Mutating an antibody Fv against UPF0102 protein E7355_03650

The site on UPF0102 protein E7355_03650, from a Clostridiales bacterium, mixes greasy and polar chemistry. A helix presents leucine and tyrosine beside glutamines, and the neighbouring loops and strands add proline, phenylalanine, valine and an acidic side chain. An antibody has to cover the nonpolar surface while leaving the polar groups either water or a partner.

Target sequence: MSNSPQDVYKKVLGKKGEKAVEKHLKKAGMKILYRNFQTPFGEADLIAEDNDEVVFIEVKTRTTENFGSGAEAVGKTKQQRYYKIAQYYGLQTGVEVNARFDVAEVSADLQINYYKNAF

Starting Fv: VH: EVQLVESGGGLVQPGGSLRLSCVASGLTRRPPMTSWVRQAPGKGLEWVSAIGRFLNITYYSDSVKGRFTISRDSSMNTLYLQMDSLRVEDTAVYFCARDDVDDDPDVLTSPGVINYWGQGTLVTVSS VL: QSVVTQPPSVSAAPGQKVTISCSGGSFESPYSYVSWYQQLPGTAPKLLIYDNSKRPSGIPDRFSGSKSGTSATLDITGLQTGDEADYYCGTLDFDTFGNVFGGGTKLTVL

A model of the two together, with the target as the first chain:
């Protein structure tokens, strides 16, 4: 296996996209709690605090081939995975706050479309 | 020191109902996940149900799902187990249990560790 | 749902060492942690070991636990007649988010 130019481009865009989302969240007054939170059900890209809510954020890179938005772009299987991630988070941390699930769509030029309560 | 006291056990016929209560005393620094664990005479421990503080999610073993309802009184430190459609195989001592192990605030514990147990209340389902 | 198994009984003389085993396929997961509980006759269970090998306050170091592969063990050294009890291992089941216990091991001190 070798790293094609397309593979390297996707990796760099992914990292830049995640940094762009983090900047967007901080500008919106949210506090980032965890990055790449690992659970037996998978990884949450970002977990943040927004006032009295714990926010689980799916970061999606938008390409010219992608036409989805918000909850329509996050399939039922991934939504169920996020619900289990949130349950595990609550069991491990013991926090007593509300949860919210957001989607951050990142374009190739690093513009953010942010969907609160996307699912 | 945390104390858990169960009550509401007794003798009931198959198909009957009982409501168990568990009163906790001794405050903890963290919201607990609280649960019911039962032990049939001469048998091992069996988890029955739990309620977590995050999202207020309730959990049930397959053996009781649809027949038992766990709940919590937000104004009191009281956990309930409503048991409907009781069967002979529900005969057991029912323990109230809490999983708030906090020996070291700088060290995370895994979920599902039961540090505090009540004395149990006996439920007998018999004709 | 996870399956966790234990031998039904073990025995050893006072002052000796005993090892109680606990097996579970889910134990291979890095997110799986094993707890051990002691139940003296006629009493409620008591936590002995959590997070595979940690002891809560008040549990002497002659009780120790470990987990490797699909197996977990509880070691008890310097056996005393007061250690005669049922011992349970337990873990969180990721399908139900509830506890799964082994069937229990009766320790007899002869």
């Amino acid at each position: 296996m070798s790293n094609s130019p397309q593979d390297v481009y996707k990796k760099v865009l992914g990292k830049k996209g995640e940094k762009a989302v983090e900047k967007h969240l901080k500008k919106a007054g949210m506090k980032i709690l965890y990055r790449n939170f690992q659970t037996p059900f998978g990884e949450a890209d970002l977990i943040a605090e927004d006032n009295d809510e714990v926010v689980f954020i799916e970061v999606k890179t938008r390409t010219t081939e992608n036409f989805g938005s918000g909850a329509e772009a996050v399939g039922k299987t991934k939504q169920q995975r996020y619900y289990k991630i949130a349950q595990y988070y609550g069991l491990q941390t013991g926090v007593e706050v509300n949860a919210r699930f957001d989607v951050a769509e990142v374009s190739a030029d690093l513009q953010i479309n942010y969907y609160k309560n996307a699912f | 020191e945390v104390q858990l006291v169960e009550s509401g056990g007794g003798l009931v016929q198959p198909g009957g109902s009982l409501r168990l209560s568990c009163v906790a005393s001794g405050l903890t620094r963290r919201p607990p996940m609280t649960s019911w664990v039962r032990q049939a005479p001469g048998k091992g421990l069996e988890w029955v149900s739990a309620i977590g503080r995050f999202l207020n999610i309730t959990y049930y073993s397959d053996s009781v799902k649809g027949r038992f309802t766990i709940s919590r009184d937000s104004s009191m430190n009281t956990l309930y187990l409503q048991m409907d459609s009781l069967r002979v195989e529900d005969t057991a001592v029912y323990f109230c249990a809490r999983d708030d192990v906090d020996d070291d605030p700088d060290v995370l514990t895994s979920p599902g560790v039961i540090n505090y147990w009540g004395q149990g209340t006996l439920v007998t389902v018999s004709s | 749902q996870s399956v966790v198994t234990q031998p039904p009984s073990v025995s050893a003389a006072p002052g000796q060492k005993v090892t109680i085993s606990c097996s579970g396929g889910s134990f291979e997961s890095p997110y799986s942690y094993v707890s051990w509980y002691q139940q003296l006759p006629g009493t409620a269970p008591k936590l002995l070991i959590y997070d595979n090998s940690k002891r809560p306050s008040g549990i002497p170091d002659r009780f120790s636990g470990s987990k490797s592969g699909t197996s977990a063990t509880l070691d008890i050294t310097g056996l005393q007649t007061g250690d005669e009890a049922d011992y349970y291992c337990g873990t969180l089941d990721f399908d139900t988010f509830g506890n799964v216990f082994g069937g229990g091991t009766k320790l007899t001190v002869l």

Every structure here is modelled, and every verdict on binding is a prediction drawn from that model, with nothing measured. Antibody residues carry H: or L: for the heavy or light chain and are numbered sequentially along each chain. Residues without a prefix belong to the target.

At the start, H:Phe54 of CDR-H2 lies among nonpolar residues that include Ala86, Gly90, Val95, Val97 and Ala99. H:Arg53 forms a salt bridge with Glu96, and H:Tyr59 hydrogen-bonds to Gln87. The light chain covers the loop from Gln38 to Phe41, and both chains meet over Leu91 on the helix. Each round mutates the template, meaning the best design so far.

Round 1. With H:Met33Arg applied, binding to the target is predicted to be enhanced. This CDR-H1 residue rests against Leu91 before and after, as the aliphatic stem of arginine can offer a surface much like methionine's. The new contacts are in CDR-H3, where H:Leu108 reaches Tyr34 and Phe37 and the backbone of H:Thr109 hydrogen-bonds to Gln92, so the benefit may be indirect. The variant becomes the template.

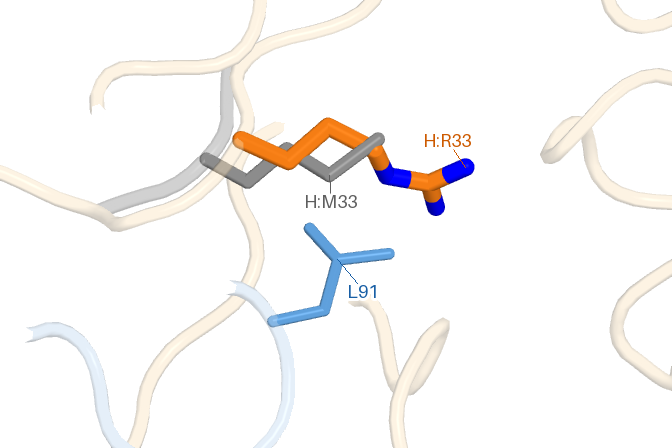
H:Met33Arg beside Leu91, with the old side chain in gray, the new one in orange and the target in blue. Each close-up shows one of several predicted models, with close polar atoms joined by dashes; only those that persist from model to model count as bonds in the text.

Round 2. Predicted effect on affinity, H:Thr109Ser + L:Tyr31Leu + L:Phe94His: strongly detrimental. H:Ser109 only grazes Gln92, to which the threonine was hydrogen-bonded. L:Leu31 in CDR-L1 keeps Thr39 and Pro40 but misses Gln38. L:His94 in CDR-L3 still meets Pro40 and Phe41, though its polar ring may suit them less. The pose shifts and H:Leu108 leaves Phe37. No single mutation can be blamed, and the template stands.

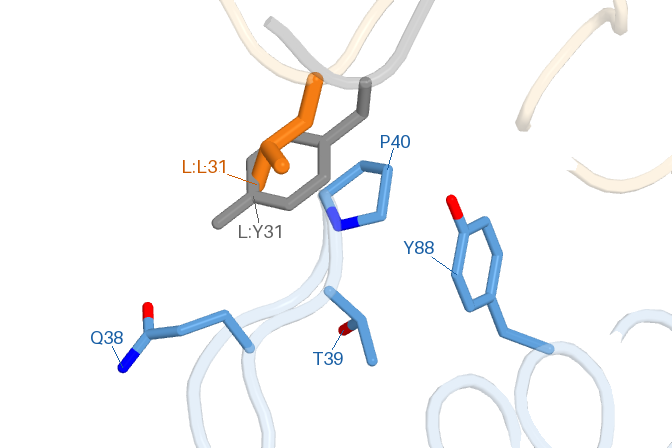
L:Tyr31Leu with Gln38, Thr39, Pro40 and Tyr88.

Round 3. What H:Ile57Val + L:Tyr31Gly is predicted to do to binding is weaken it severely. The variant cannot be placed reliably on the target, so its contacts are unknown. In the template, H:Ile57 lies against Gln87 and L:Tyr31 covers Gln38 to Pro40. Both mutations remove side-chain surface, and glycine may also loosen CDR-L1. Neither is kept.

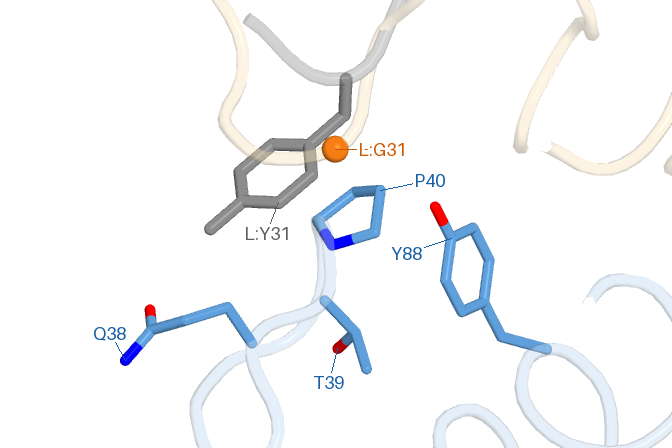
L:Tyr31Gly with the Gln38 to Pro40 loop and Tyr88.

Round 4. With H:Arg30Ser + H:Leu55Ile applied, predicted binding is greatly reduced. H:Ser30 gives up only a marginal contact with Glu96. H:Ile55 sits along Glu96, Val97 and Asn98, whereas the leucine met Ala86, Gln87 and Ala99. The H:Arg53 salt bridge breaks, H:Phe54 leaves Gly90, and H:Leu108 leaves Tyr34. Branching next to the backbone may reseat CDR-H2, although the pair does not isolate this. The template is unchanged.

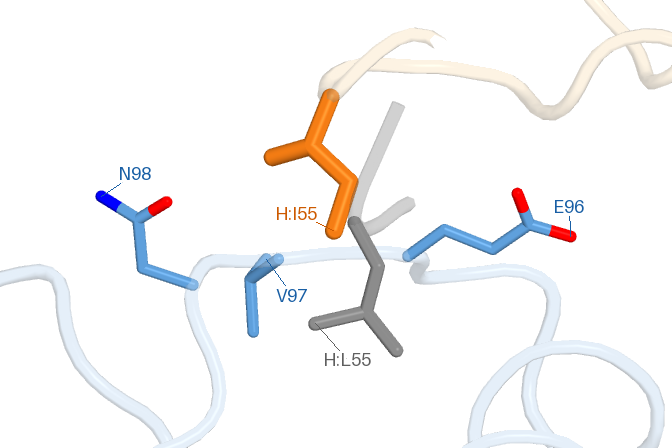
H:Leu55Ile with Glu96, Val97 and Asn98, the old binder superposed on the new pose.

Round 5. Expected effect on affinity, H:Gly52Leu + H:Thr109Ser + H:Asn115His: beneficial. Where glycine made no lasting contact, H:Leu52 reaches Gln87 and Leu91. H:Ser109 keeps the backbone-to-backbone hydrogen bond with Gln92 but loses the threonine's other bonding to it. H:His115, like the asparagine, stays off the target, and H:Phe54 loses Val97. Filling space beside the helix is the likeliest source of the gain, though the leucine is not tested alone. All three mutations enter the template.

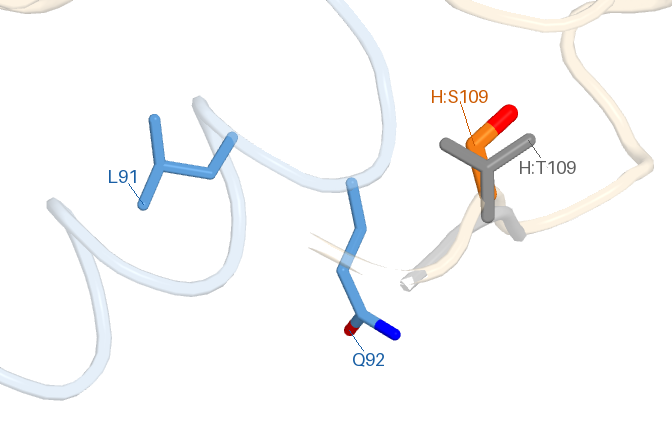
H:Thr109Ser with Leu91 and Gln92.

Round 6. What H:Ser109Asp + L:Tyr31Phe does to predicted binding is leave it about as is. H:Asp109 loses the backbone hydrogen bond and only brushes Gln92, while H:Leu52 slips off Leu91. L:Phe31 covers the same loop residues as tyrosine, which suggests that the hydroxyl is dispensable. The contacts do not explain why the losses cost so little. The template stays.

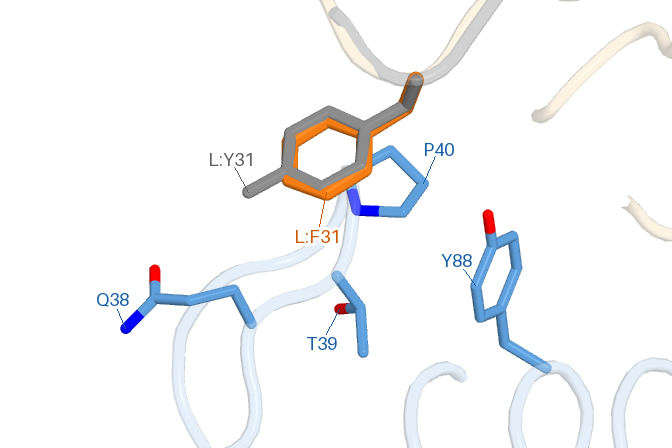
L:Tyr31Phe with Gln38, Thr39, Pro40 and Tyr88.

Round 7. With H:Pro32Ala + H:Asp99Glu applied, modelled binding is enhanced. H:Ala32 keeps the proline's contact with Leu91, and the longer H:Glu99 just reaches that residue. H:Arg30 now hydrogen-bonds to the backbone of Thr93 and Gly94, and H:Phe54 regains Val97, while H:Pro111 loses Gln92 and L:Phe97 loses Tyr88. Removing the proline may let CDR-H1 settle against the end of the helix, but the two effects cannot be separated. Both mutations are carried forward.

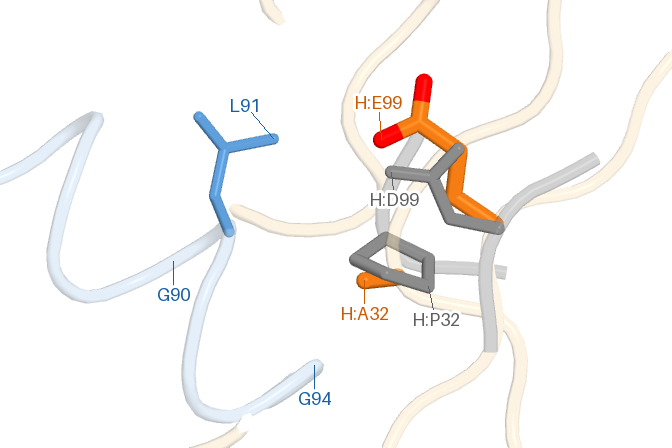
H:Pro32Ala + H:Asp99Glu with Gly90, Leu91 and Gly94.

Round 8. Effect on affinity, H:Pro111Val: little or none expected. Valine at this CDR-H3 position keeps Tyr88 and Leu91 and adds Gln92. A compact side chain of similar size seems to serve as well as the proline ring, and the added contact brings no clear benefit. The template keeps proline.

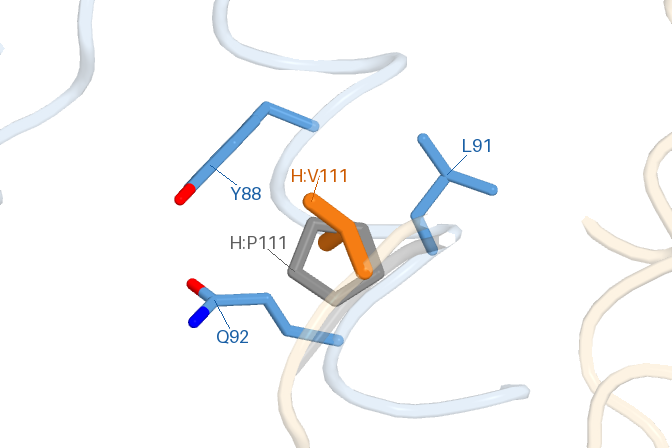
H:Pro111Val with Tyr88, Leu91 and Gln92.

Round 9. What H:Asp106Phe does to computed binding is leave it essentially unchanged. The aspartate's backbone hydrogen bond to Tyr34 gives way to a contact between phenylalanine and Leu33. Indifference to so large a chemical change suggests either an even trade or a peripheral position. The mutation is not adopted.

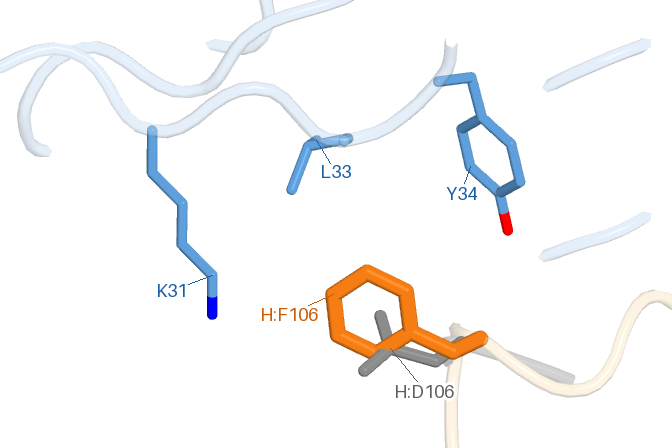
H:Asp106Phe with Lys31, Leu33 and Tyr34.

Round 10. With H:Arg30Ala applied, binding is predicted to be maintained. The hydrogen bonds to the backbone of Thr93 and Gly94 disappear, as do the contact of H:Ala32 with Leu91 and the bond from H:Asp106 to Tyr34. However, H:Arg53 now bonds to the Gly94 backbone and H:Val101 moves against Gly94, so neighbours appear able to compensate. The template retains arginine.

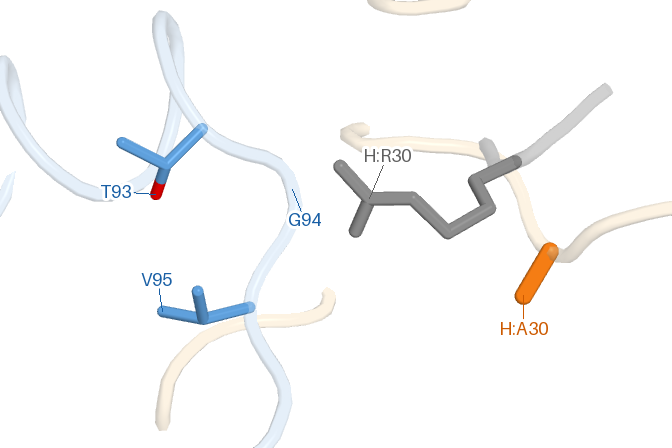
H:Arg30Ala with Thr93, Gly94 and Val95.

Round 11. Predicted effect on affinity, H:Arg30Asp + H:Leu52Lys + L:Phe94Tyr: strongly detrimental. No dependable bound arrangement emerges, so any explanation rests on the template. Lysine would bring charge to where H:Leu52 meets Gln87 and Leu91. Aspartate cannot donate the hydrogen bonds that H:Arg30 makes, and it may repel Glu96. Tyrosine adds a hydroxyl near the nonpolar Pro40 and Phe41. Any of these could contribute, and all are dropped.

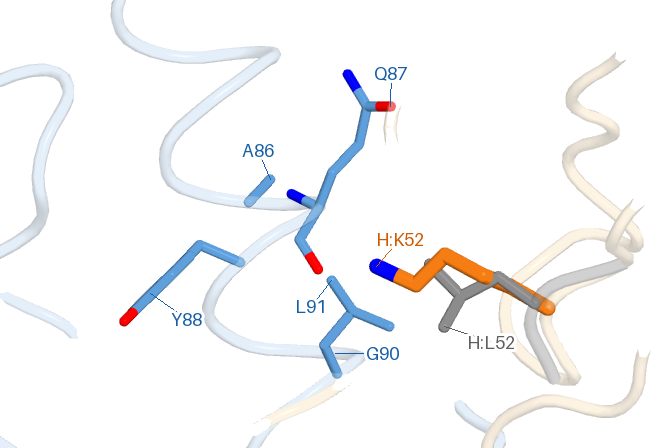
H:Leu52Lys with Gln87, Gly90 and Leu91, the variant superposed on the template's pose.

Round 12. What H:Pro111Thr + L:Tyr31Phe is expected to do to binding is leave it much as it is. H:Thr111 holds Tyr88 and Leu91, L:Phe31 holds Gln38 to Pro40, and L:Leu92 gains a contact with Leu91. Threonine is shaped like valine, so this agrees with round 8, and size may matter more here than exact chemistry. The template is unchanged.

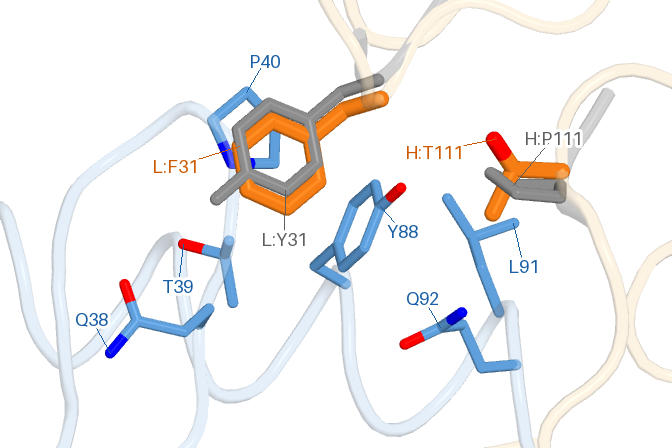
H:Pro111Thr + L:Tyr31Phe with Gln38 to Pro40, Tyr88, Leu91 and Gln92.

Round 13. With H:Tyr59Gln + H:Glu99Arg applied, predicted binding is reduced. H:Gln59 still hydrogen-bonds to Gln87 but lacks the ring that lay against it. H:Arg99 bonds to the backbone of Leu91, a residue the glutamate only grazed. L:Tyr31 gains a bond to the Thr39 backbone, and L:Phe97 regains Tyr88. Against that, H:Ala32 loses Leu91, H:Leu52 loses Gln87 and H:Phe54 loses Val97. The new hydrogen bonds apparently fail to repay the looser packing. Neither mutation is kept.

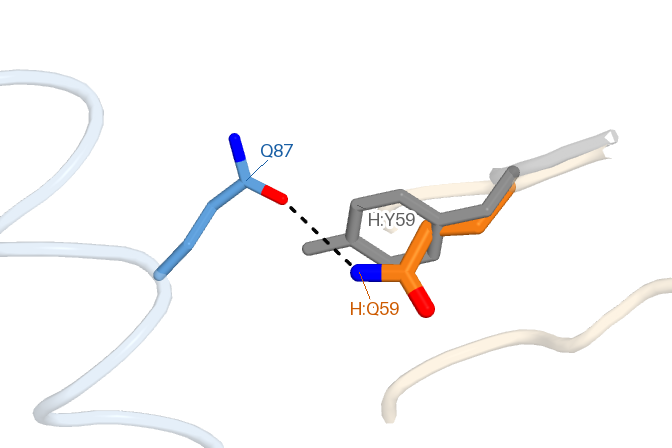
H:Tyr59Gln with Gln87.

Round 14. Effect on affinity, H:Arg33Met + H:Asp100Glu + L:Tyr31Phe: essentially none expected. H:Met33 touches Leu91 as arginine does, H:Glu100 stays clear of the target like the aspartate, and L:Phe31 again preserves the loop contacts. H:Arg53 gains a bond to the Gly94 backbone and L:Leu92 reaches Leu91. Undoing round 1 has no evident cost here, so either the arginine matters less in this template or the other mutations offset its loss. The template stands.

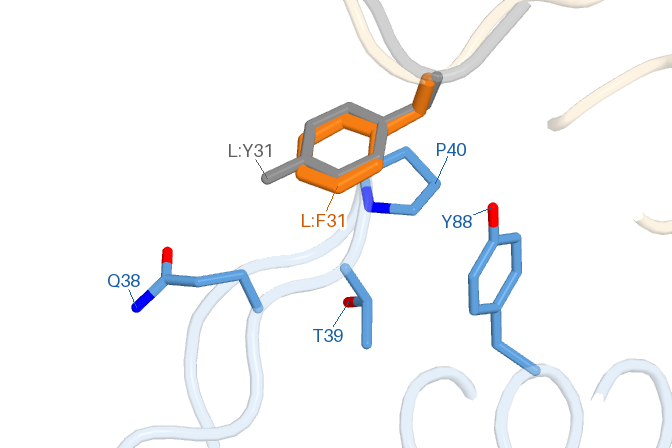
L:Tyr31Phe beside the Gln38 to Pro40 loop and Tyr88.

Round 15. What H:Arg30His + H:Phe54Leu + H:Ser109Gln does to modelled binding is weaken it. H:Phe54 contacts Val54, Ala86, Gly90, Val95, Val97 and Ala99, whereas leucine lies only against Gly90 and makes a backbone-to-backbone bond with Val95. H:His30 loses hold of the target, and H:Gln109 keeps the backbone pairing with Gln92. H:Leu52 gains Gly90, and H:Asp106 loses its bond to Tyr34. Since removing H:Arg30 is tolerated in round 10, the underfilled pocket is the most plausible cause. All three are discarded.

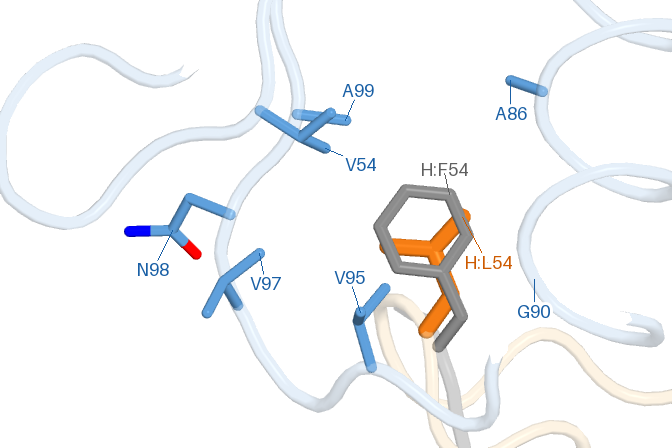
H:Phe54Leu with Val54, Ala86, Gly90, Val95, Val97 and Ala99.

Round 16. With H:Pro31Asn + H:Ile57Asn + L:Phe97Thr applied, predicted binding is sharply reduced. The modelled complex is too uncertain to read. In the template, H:Pro31 skims Gly94, H:Ile57 rests on Gln87, and L:Phe97 spans Phe41, Lys84, Gln87 and Leu91. Each mutation replaces a nonpolar side chain with a polar one, which probably strips away much of this packing. None is carried forward.

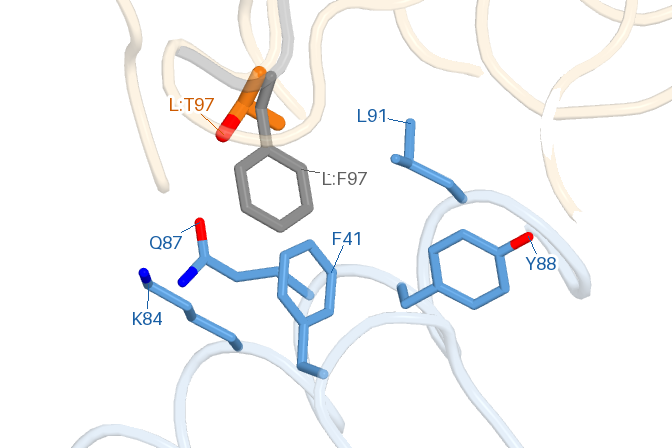
L:Phe97Thr with Phe41, Lys84, Gln87, Tyr88 and Leu91, the variant superposed on the template's pose.

Round 17. Computed effect on affinity, H:Pro105Asp + L:Phe97Leu: detrimental. L:Leu97 retains Phe41 and Gln87 but no longer reaches Lys84 or Leu91. H:Asp105 loses the proline's faint contacts with Tyr34, Thr93 and Val95. The backbone of L:Asp95 gains a hydrogen bond to Lys84, while the bonds from H:Arg30 to Gly94 and H:Asp106 to Tyr34 go. Leucine may be too small to span loop and helix fully, though the CDR-H3 mutation could share the blame. The template stays.

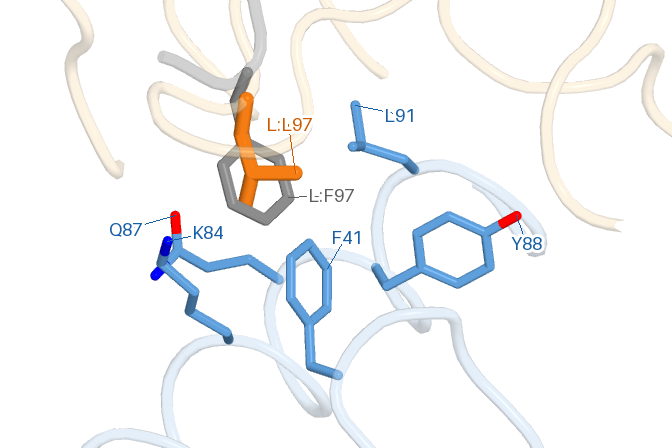
L:Phe97Leu with Phe41, Lys84, Gln87, Tyr88 and Leu91.

The best design overall is the template from round 7, which carries H:Pro32Ala + H:Met33Arg + H:Gly52Leu + H:Asp99Glu + H:Thr109Ser + H:Asn115His. It is predicted to bind far better than the starting Fv, and its interface is modelled with confidence.

Final Fv: VH: EVQLVESGGGLVQPGGSLRLSCVASGLTRRPARTSWVRQAPGKGLEWVSAILRFLNITYYSDSVKGRFTISRDSSMNTLYLQMDSLRVEDTAVYFCAREDVDDDPDVLSSPGVIHYWGQGTLVTVSS VL: QSVVTQPPSVSAAPGQKVTISCSGGSFESPYSYVSWYQQLPGTAPKLLIYDNSKRPSGIPDRFSGSKSGTSATLDITGLQTGDEADYYCGTLDFDTFGNVFGGGTKLTVL

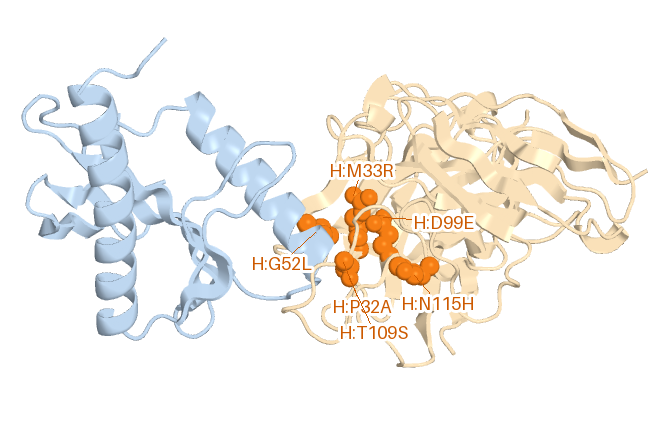
The whole final complex, with the target in pale blue, the Fv in pale orange and the side chains that differ from the start as orange spheres.

The predictions favor a binder that encloses Gln87 and Leu91 on the helix and sets aromatic rings on either side. On one side, H:Phe54 fills the nonpolar pocket, with H:Leu55 beside it and H:Arg53 and framework H:Arg72 paired with Glu96. On the other, L:Phe97 links Phe41 to the helix, L:Phe94 covers Pro40 and Phe41, and either tyrosine or phenylalanine serves at L:31. Over the helix, the favored set is nonpolar H:Leu52 and H:Ile57, the ring and hydroxyl of H:Tyr59, a small H:Ala32, a long side chain at H:33 and a compact one at H:111. H:Leu108 extends the nonpolar cover to Tyr34 and Phe37, while H:30, H:106 and H:109 can give up hydrogen bonds at little predicted cost.

The predictions disfavor shrinking the aromatic side chains, bringing polarity or charge to H:52, H:57 or L:94, and changing the branching at H:55. These warnings come from combined mutations, so each is an inference about its position. Together they favor preserving close nonpolar packing over trading it for extra hydrogen bonds.